Biochemist: The target is a response regulator receiver domain protein from Sutterellaceae.

Target sequence: MPNSEIKVLVRIVDDDSDLRAAIRFLLESEGWEVADYYSAADFLLNDDPEIPGCLILDVRMPEMTGIELQGELKQHLRQIPIVFLSAHGDIEMAVKTLHEGAVDFLTKPVQEDKLVPVISRAVKLDLIKRGLSFDHEEIKERYKELTERETQIVSLLIKGLLNREIGERLGISTRTVEVHRARAFKKLQVHTISELIQSAHAAED

Starting nanobody: QLQLVESGGGLVQAGGSMRLSCAASRNIDRYIVGWHRQAPGKQRELVAKIFRSATYYADSVKGRFTISRDNTKNTVYLQMNSLKVEDTAVYYCAARLYTRRNPYWGQGTQVTVSS

This is the structural model for those sequences.
């Protein structure tokens, strides 16, 4: 039977309001639902941990640092996948965050082509960890309805390529990519990039 | 283990102001502290909450109420301005560790707003 709609949320925790706005704009333009928080305390006060997704987390913040928040979440079994952002890359700090379970550690300024694939992977990990899945047979049938072009675009979206990069690779405009993407999403009965990623996982089985 | 004592309630005219206090028996740095209210015949509702510097307000009180805390006194305040008759309720202080769901409750303090 039809898949249930699964809400997925990308959280941004950073005290820099301009940076939060820039990352939100980027991720929303790529099809992600976003919530942002100006501090670790704001996140802890206002976030709903039952919504799957991931957490983009600044390392250095007043009051509670990102590394301190990571430790608190791990200690209390709120193990949402974390992607750290830092103004200064530090190998020792990066190793510590990854050893404690972070998905990745990226330096500022954030490059779109590095962030989007990491977000896609982080969300996939959380959905798998939470046991969220679609009906395999229904998903496989929906994938058969895709045109060759739609299939190409879906495969590149799942790899985390930007709409612009997909257009460059396929020799078509970004607007044409968006049209094919919308048609593919309708056929697959998904509304967001996170649902697309989940559907692809289910189809591979 | 955590004890909460509310004070500052009473009778006030509509349009007036009042400040409630919630004194805690120990340091509250790791607690989410909130104010709830229960009008006669209604369910208890969240009014505002604070954790360190982060705050939340229910839509019905935004712009009129301010929650704050004084770490040296282990006390959380609710400043209530532009009070309405609809704000009449027993106001309860609640505090929980940010890692837990179950709060400790105070005894409540009555706020009555007369027209």

Structural biologist: All structures and binding effects here are computed rather than measured.

Biochemist: The first mutant carries S53→G and L97→Y in the nanobody. What happens?

Structural biologist: S53, in CDR2, hydrogen-bonds to target E63, while L97, in CDR3, has no lasting contact. Predicted binding is essentially unchanged, so neither swap is kept. G53 grazes target Y38 and Y97 grazes target H76, and the lost hydrogen bond seems dispensable.

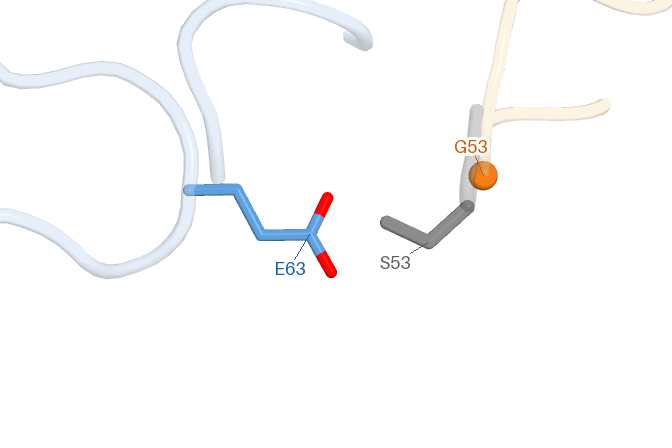
S53→G beside target E63, with the old side chain gray, the new one orange and target residues blue. In every panel, a dashed line is a polar contact in that particular model; a bond that most other predictions lack is treated as absent in the text.

Biochemist: What about A54→G with Y56→M?

Structural biologist: Both sit in CDR2, where A54 rests against target A41 and D42, and Y56 brushes target L45 and N46. This mutant is expected to be a much weaker binder. It has no reliable placement on the target, and the two effects cannot be separated here.

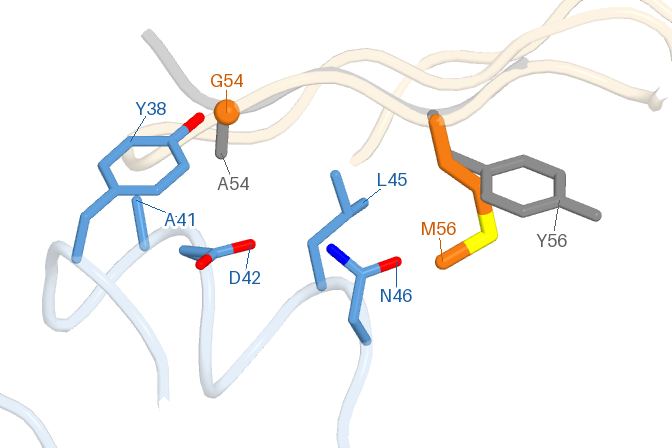
A54→G and Y56→M overlaid on the parent's pose, near target A41, D42, L45 and N46.

Biochemist: And A54→L alone?

Structural biologist: That replaces the methyl group lying against target A41 and D42. Predicted binding is sharply reduced. No convincing complex emerges, probably because leucine needs more room than this spot offers.

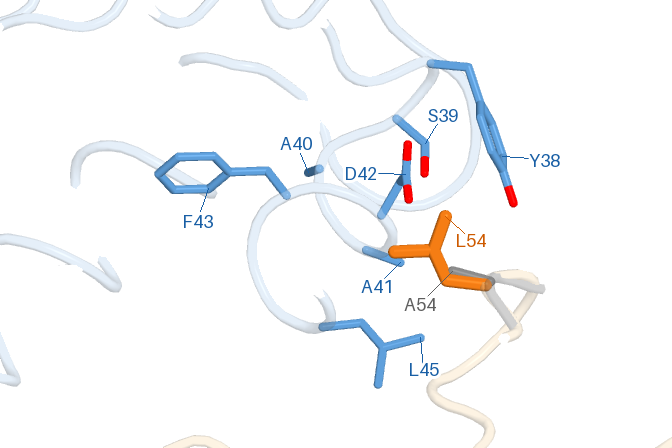
A54→L overlaid on the parent's pose, near target Y38, A41, D42 and L45.

Biochemist: How does Y56→V fare by itself?

Structural biologist: The tyrosine skims target L45 and N46. The predicted effect is strongly negative, and the binding geometry becomes uncertain. Such light contacts do not explain so large a loss.

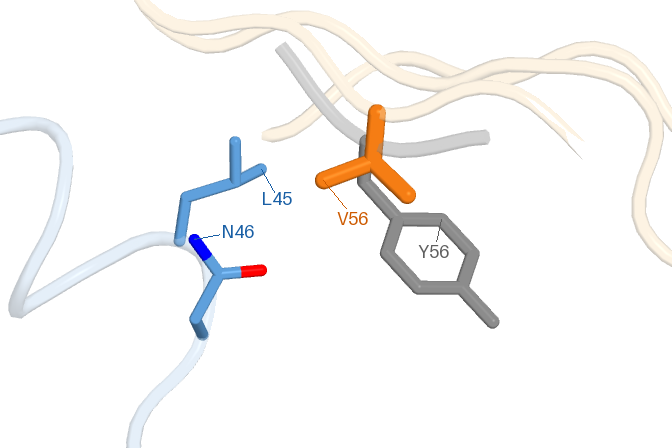
Y56→V beside target L45 and N46.

Biochemist: What do R30→D and Y98→G do together?

Structural biologist: R30, in CDR1, forms a salt bridge with target E72. Y98, in CDR3, lies against target L44 and E72 and hydrogen-bonds to the latter. Predicted binding is greatly reduced, with no dependable pose. Aspartate may repel the glutamate, and glycine may leave a gap where the ring was.

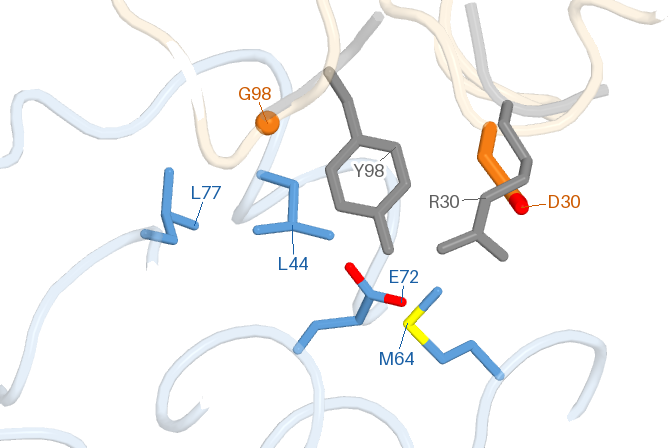
R30→D and Y98→G with target L44, M64, E72 and L77.

Biochemist: Suppose the swap is Y98→L.

Structural biologist: This also removes the ring and hydroxyl that meet target L44 and E72. The mutant is expected to be a much stronger binder and becomes the parent sequence. L98 nestles against target L44 and H76, and the nanobody shifts. Its R30 and F51 now reach target H76, and its K49 hydrogen-bonds to target N46. Meanwhile F51 leaves target A41 and L45, and S53 releases target E63. Leucine plausibly preserves hydrophobic contact while letting the loops settle differently.

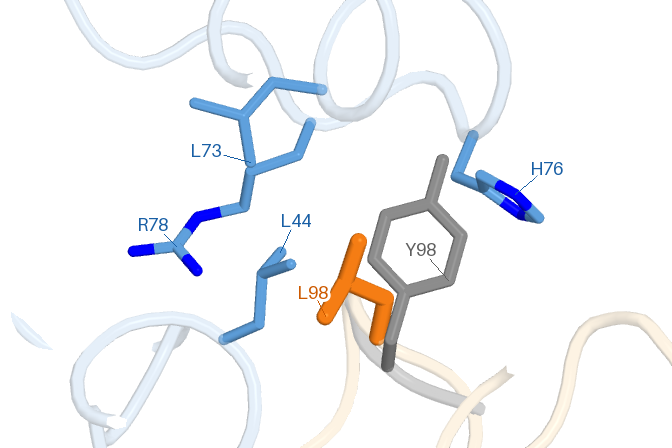
Y98→L with the earlier binder overlaid on the new pose, near target L44, L73, H76 and R78.

Biochemist: On that background, what about Y56→S plus T99→F?

Structural biologist: Y56 still grazes target L45 and N46, and T99, in CDR3, now leans on target R78. The predicted effect is negative. S56 keeps the faint contacts, while F99 touches target L44, L73, H76 and R78, with a backbone hydrogen bond to R78. The pose shifts, restoring some starting contacts but undoing those just gained by the binder's R30, K49 and F51. That trade may outweigh the ring's extra packing, though serine could also contribute.

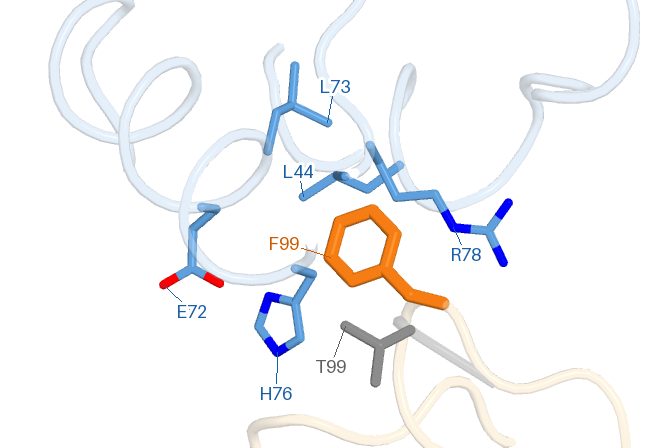
T99→F with the parent overlaid on the new pose, near target L44, L73, H76 and R78.

Biochemist: And Y56→F with R96→S?

Structural biologist: Y56 lightly touches target L45 and N46, and R96, in CDR3, hydrogen-bonds to the backbone of target D47. Predicted binding is greatly reduced. F56 sits much as tyrosine did, but S96 finds no steady partner. The nanobody moves, and its R30, K49 and F51 again lose their contacts with target H76 and N46. Serine is probably too short to hold that backbone, although the missing tyrosine hydroxyl may matter too.

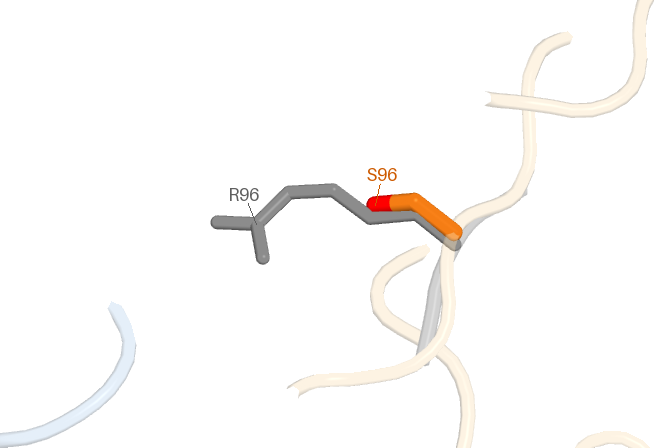
R96→S with the parent overlaid on the new pose and no target residue near enough to draw.

Biochemist: What happens with K49→V?

Structural biologist: This CDR2 lysine donates hydrogen bonds to target N46 and the backbone of target L45. The mutant is expected to be a far weaker binder, and it cannot be placed reliably. The likely cause is that valine has neither lysine's reach nor its amino group.

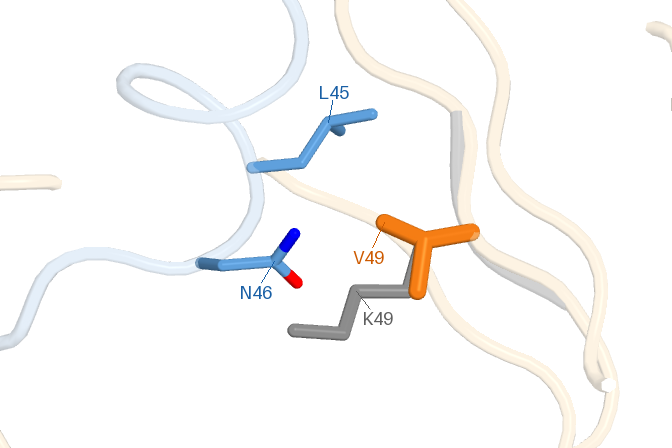
K49→V overlaid on the parent's pose, beside target L45 and N46.

Biochemist: How about R96→Y and L98→K?

Structural biologist: R96 holds the backbone of target D47, and L98 sits against target L44 and H76. The predicted effect is strongly negative, leaving no trustworthy pose. Tyrosine may fail to replace arginine's hydrogen bond, and lysine would bring charge to a hydrophobic contact. Either could be responsible.

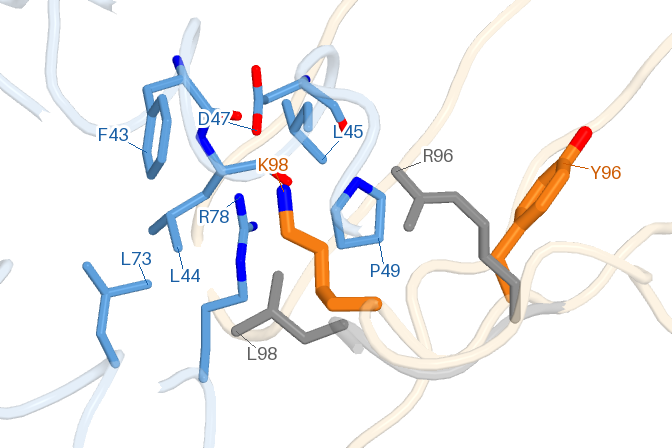
R96→Y and L98→K overlaid on the parent's pose, near target L44, D47, L73 and R78.

Biochemist: What of I32→L with A54→R?

Structural biologist: I32, in CDR1, just reaches target L44 and L45, while A54 fits against target A41 and L45. Predicted binding is severely reduced, and the complex is poorly defined. Crowding by arginine would fit the A54→L result, but I32→L may share the blame.

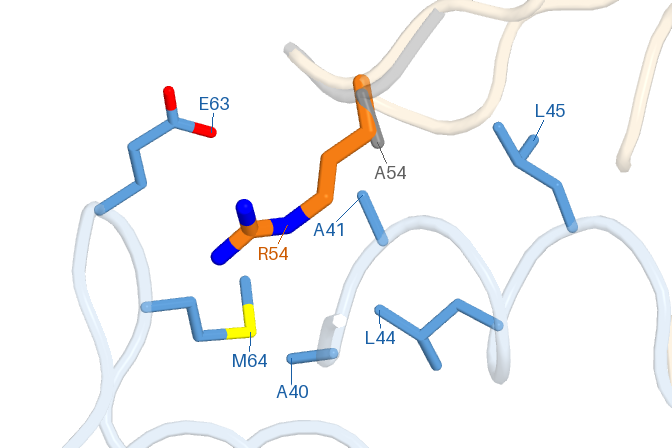
A54→R overlaid on the parent's pose, near target A41, L44, L45 and E63.

Biochemist: And R30→S?

Structural biologist: In the parent sequence, R30 lies against target H76. Predicted binding is improved, and the swap is carried forward. S30 keeps that contact and adds a hydrogen bond to the histidine, while the binder's L98 gains contact with target R78. A short hydroxyl side chain seems well placed to meet the imidazole ring.

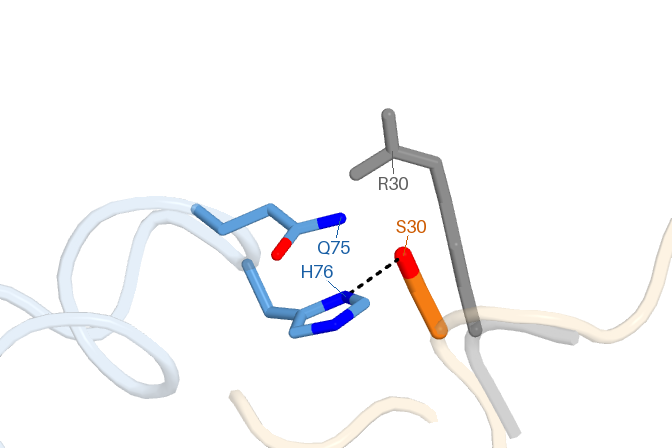
R30→S beside target Q75 and H76.

Biochemist: What does R101→H do?

Structural biologist: R101, in CDR3, lies along target D48 and E50, forming salt bridges with both and a backbone hydrogen bond with E50. This mutant is expected to be a much weaker binder. H101 retains the packing and backbone bond and hydrogen-bonds to target D48, but the salt bridges vanish. Histidine is mostly neutral, so this acidic loop probably needs a positive partner.

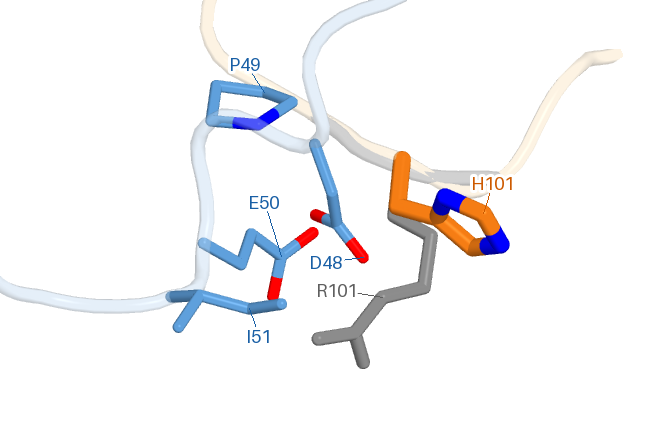
R101→H beside target D48, P49, E50 and I51.

Biochemist: What about R52→N together with Y56→E?

Structural biologist: R52, in CDR2, rests on target E72 and H76 and forms a salt bridge with E72. Y56 now only skims target L45. The predicted effect is positive, so both swaps enter the parent sequence. N52 hydrogen-bonds to target E72, and E56 to target N46, despite the nearby negative charge of target D42. A polar tip at position 56 may help, which would fit the poor showing of valine, but neither swap can be credited alone.

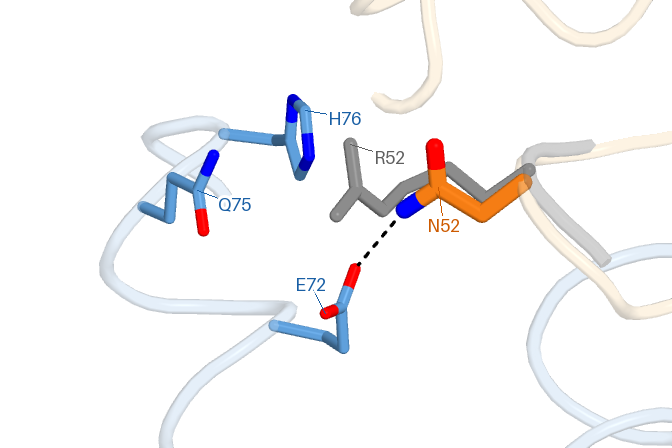
R52→N beside target E72, Q75 and H76.

Biochemist: How do S30→Q and F51→Y fare?

Structural biologist: S30 touches and hydrogen-bonds to target H76, and F51, in CDR2, presses on target L44 and H76. Predicted binding is reduced. Q30 touches the histidine without bonding to it, while Y51 lies against target L44 and E72 and hydrogen-bonds to E72 and H76. Those bonds may not repay the loss of serine's bond or the cost of stripping water from the new hydroxyl.

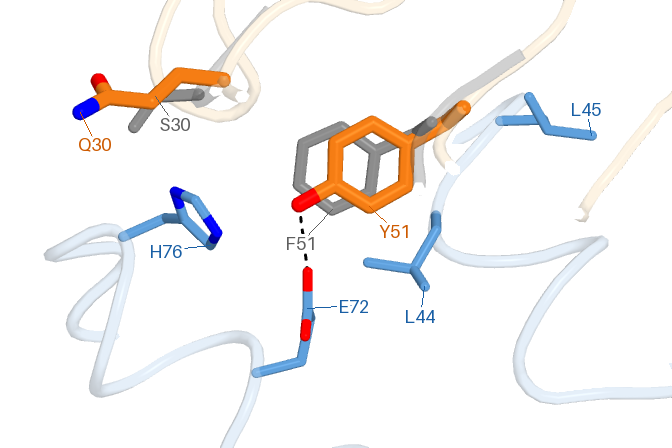
S30→Q and F51→Y with target L44, L45, E72 and H76.

Biochemist: And T55→R?

Structural biologist: T55, in CDR2, makes glancing contact with target L45. Predicted binding is about unchanged, and the parent sequence stays. Arginine likewise only brushes that leucine, suggesting that this side chain contributes little.

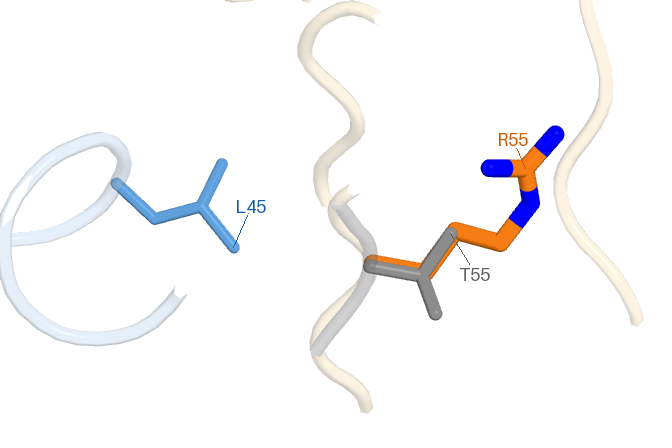
T55→R beside target L45.

Biochemist: Which design comes out best overall?

Structural biologist: The one carrying Y98→L, R30→S, R52→N and Y56→E. It has a confidently modelled interface and is expected to be a much stronger binder than the starting nanobody.

Its sequence: QLQLVESGGGLVQAGGSMRLSCAASRNIDSYIVGWHRQAPGKQRELVAKIFNSATEYADSVKGRFTISRDNTKNTVYLQMNSLKVEDTAVYYCAARLLTRRNPYWGQGTQVTVSS

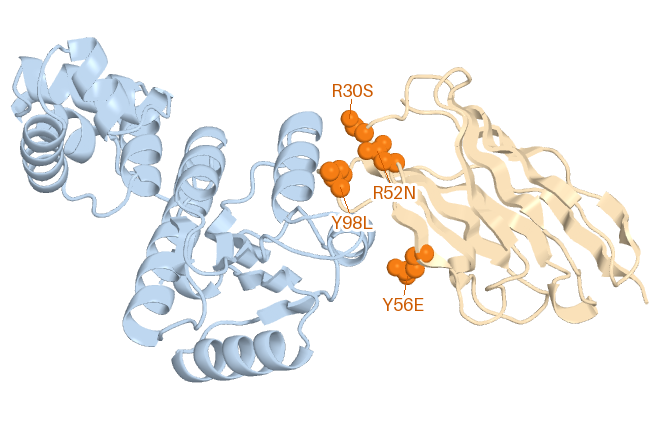
The whole final complex, with the target pale blue, the binder pale orange and side chains that differ from the start as orange spheres.

Biochemist: So what does this target want from a binder?

Structural biologist: The predictions favor a hydrophobic center, with the binder's F51 and L98 against target L44 and H76, I32 on target L45, and a small alanine at 54 beside target A41. Around it they favor long, basic side chains: K49 for target N46 and the L45 backbone, R96 for the backbone of target L45 and D47, and R101 for target D48 and E50. Polar partners complete the site, with S30 bonding to target H76 and, supported only as a pair, N52 and E56 bonding to target E72 and N46.

They disfavor bulk at binder position 54, valine at 49 or 56, and loss of the charge at 101. Paired swaps also caution against replacing R96, putting glycine or lysine at 98, or enlarging F51 or T99, even when the larger residue makes extra contacts.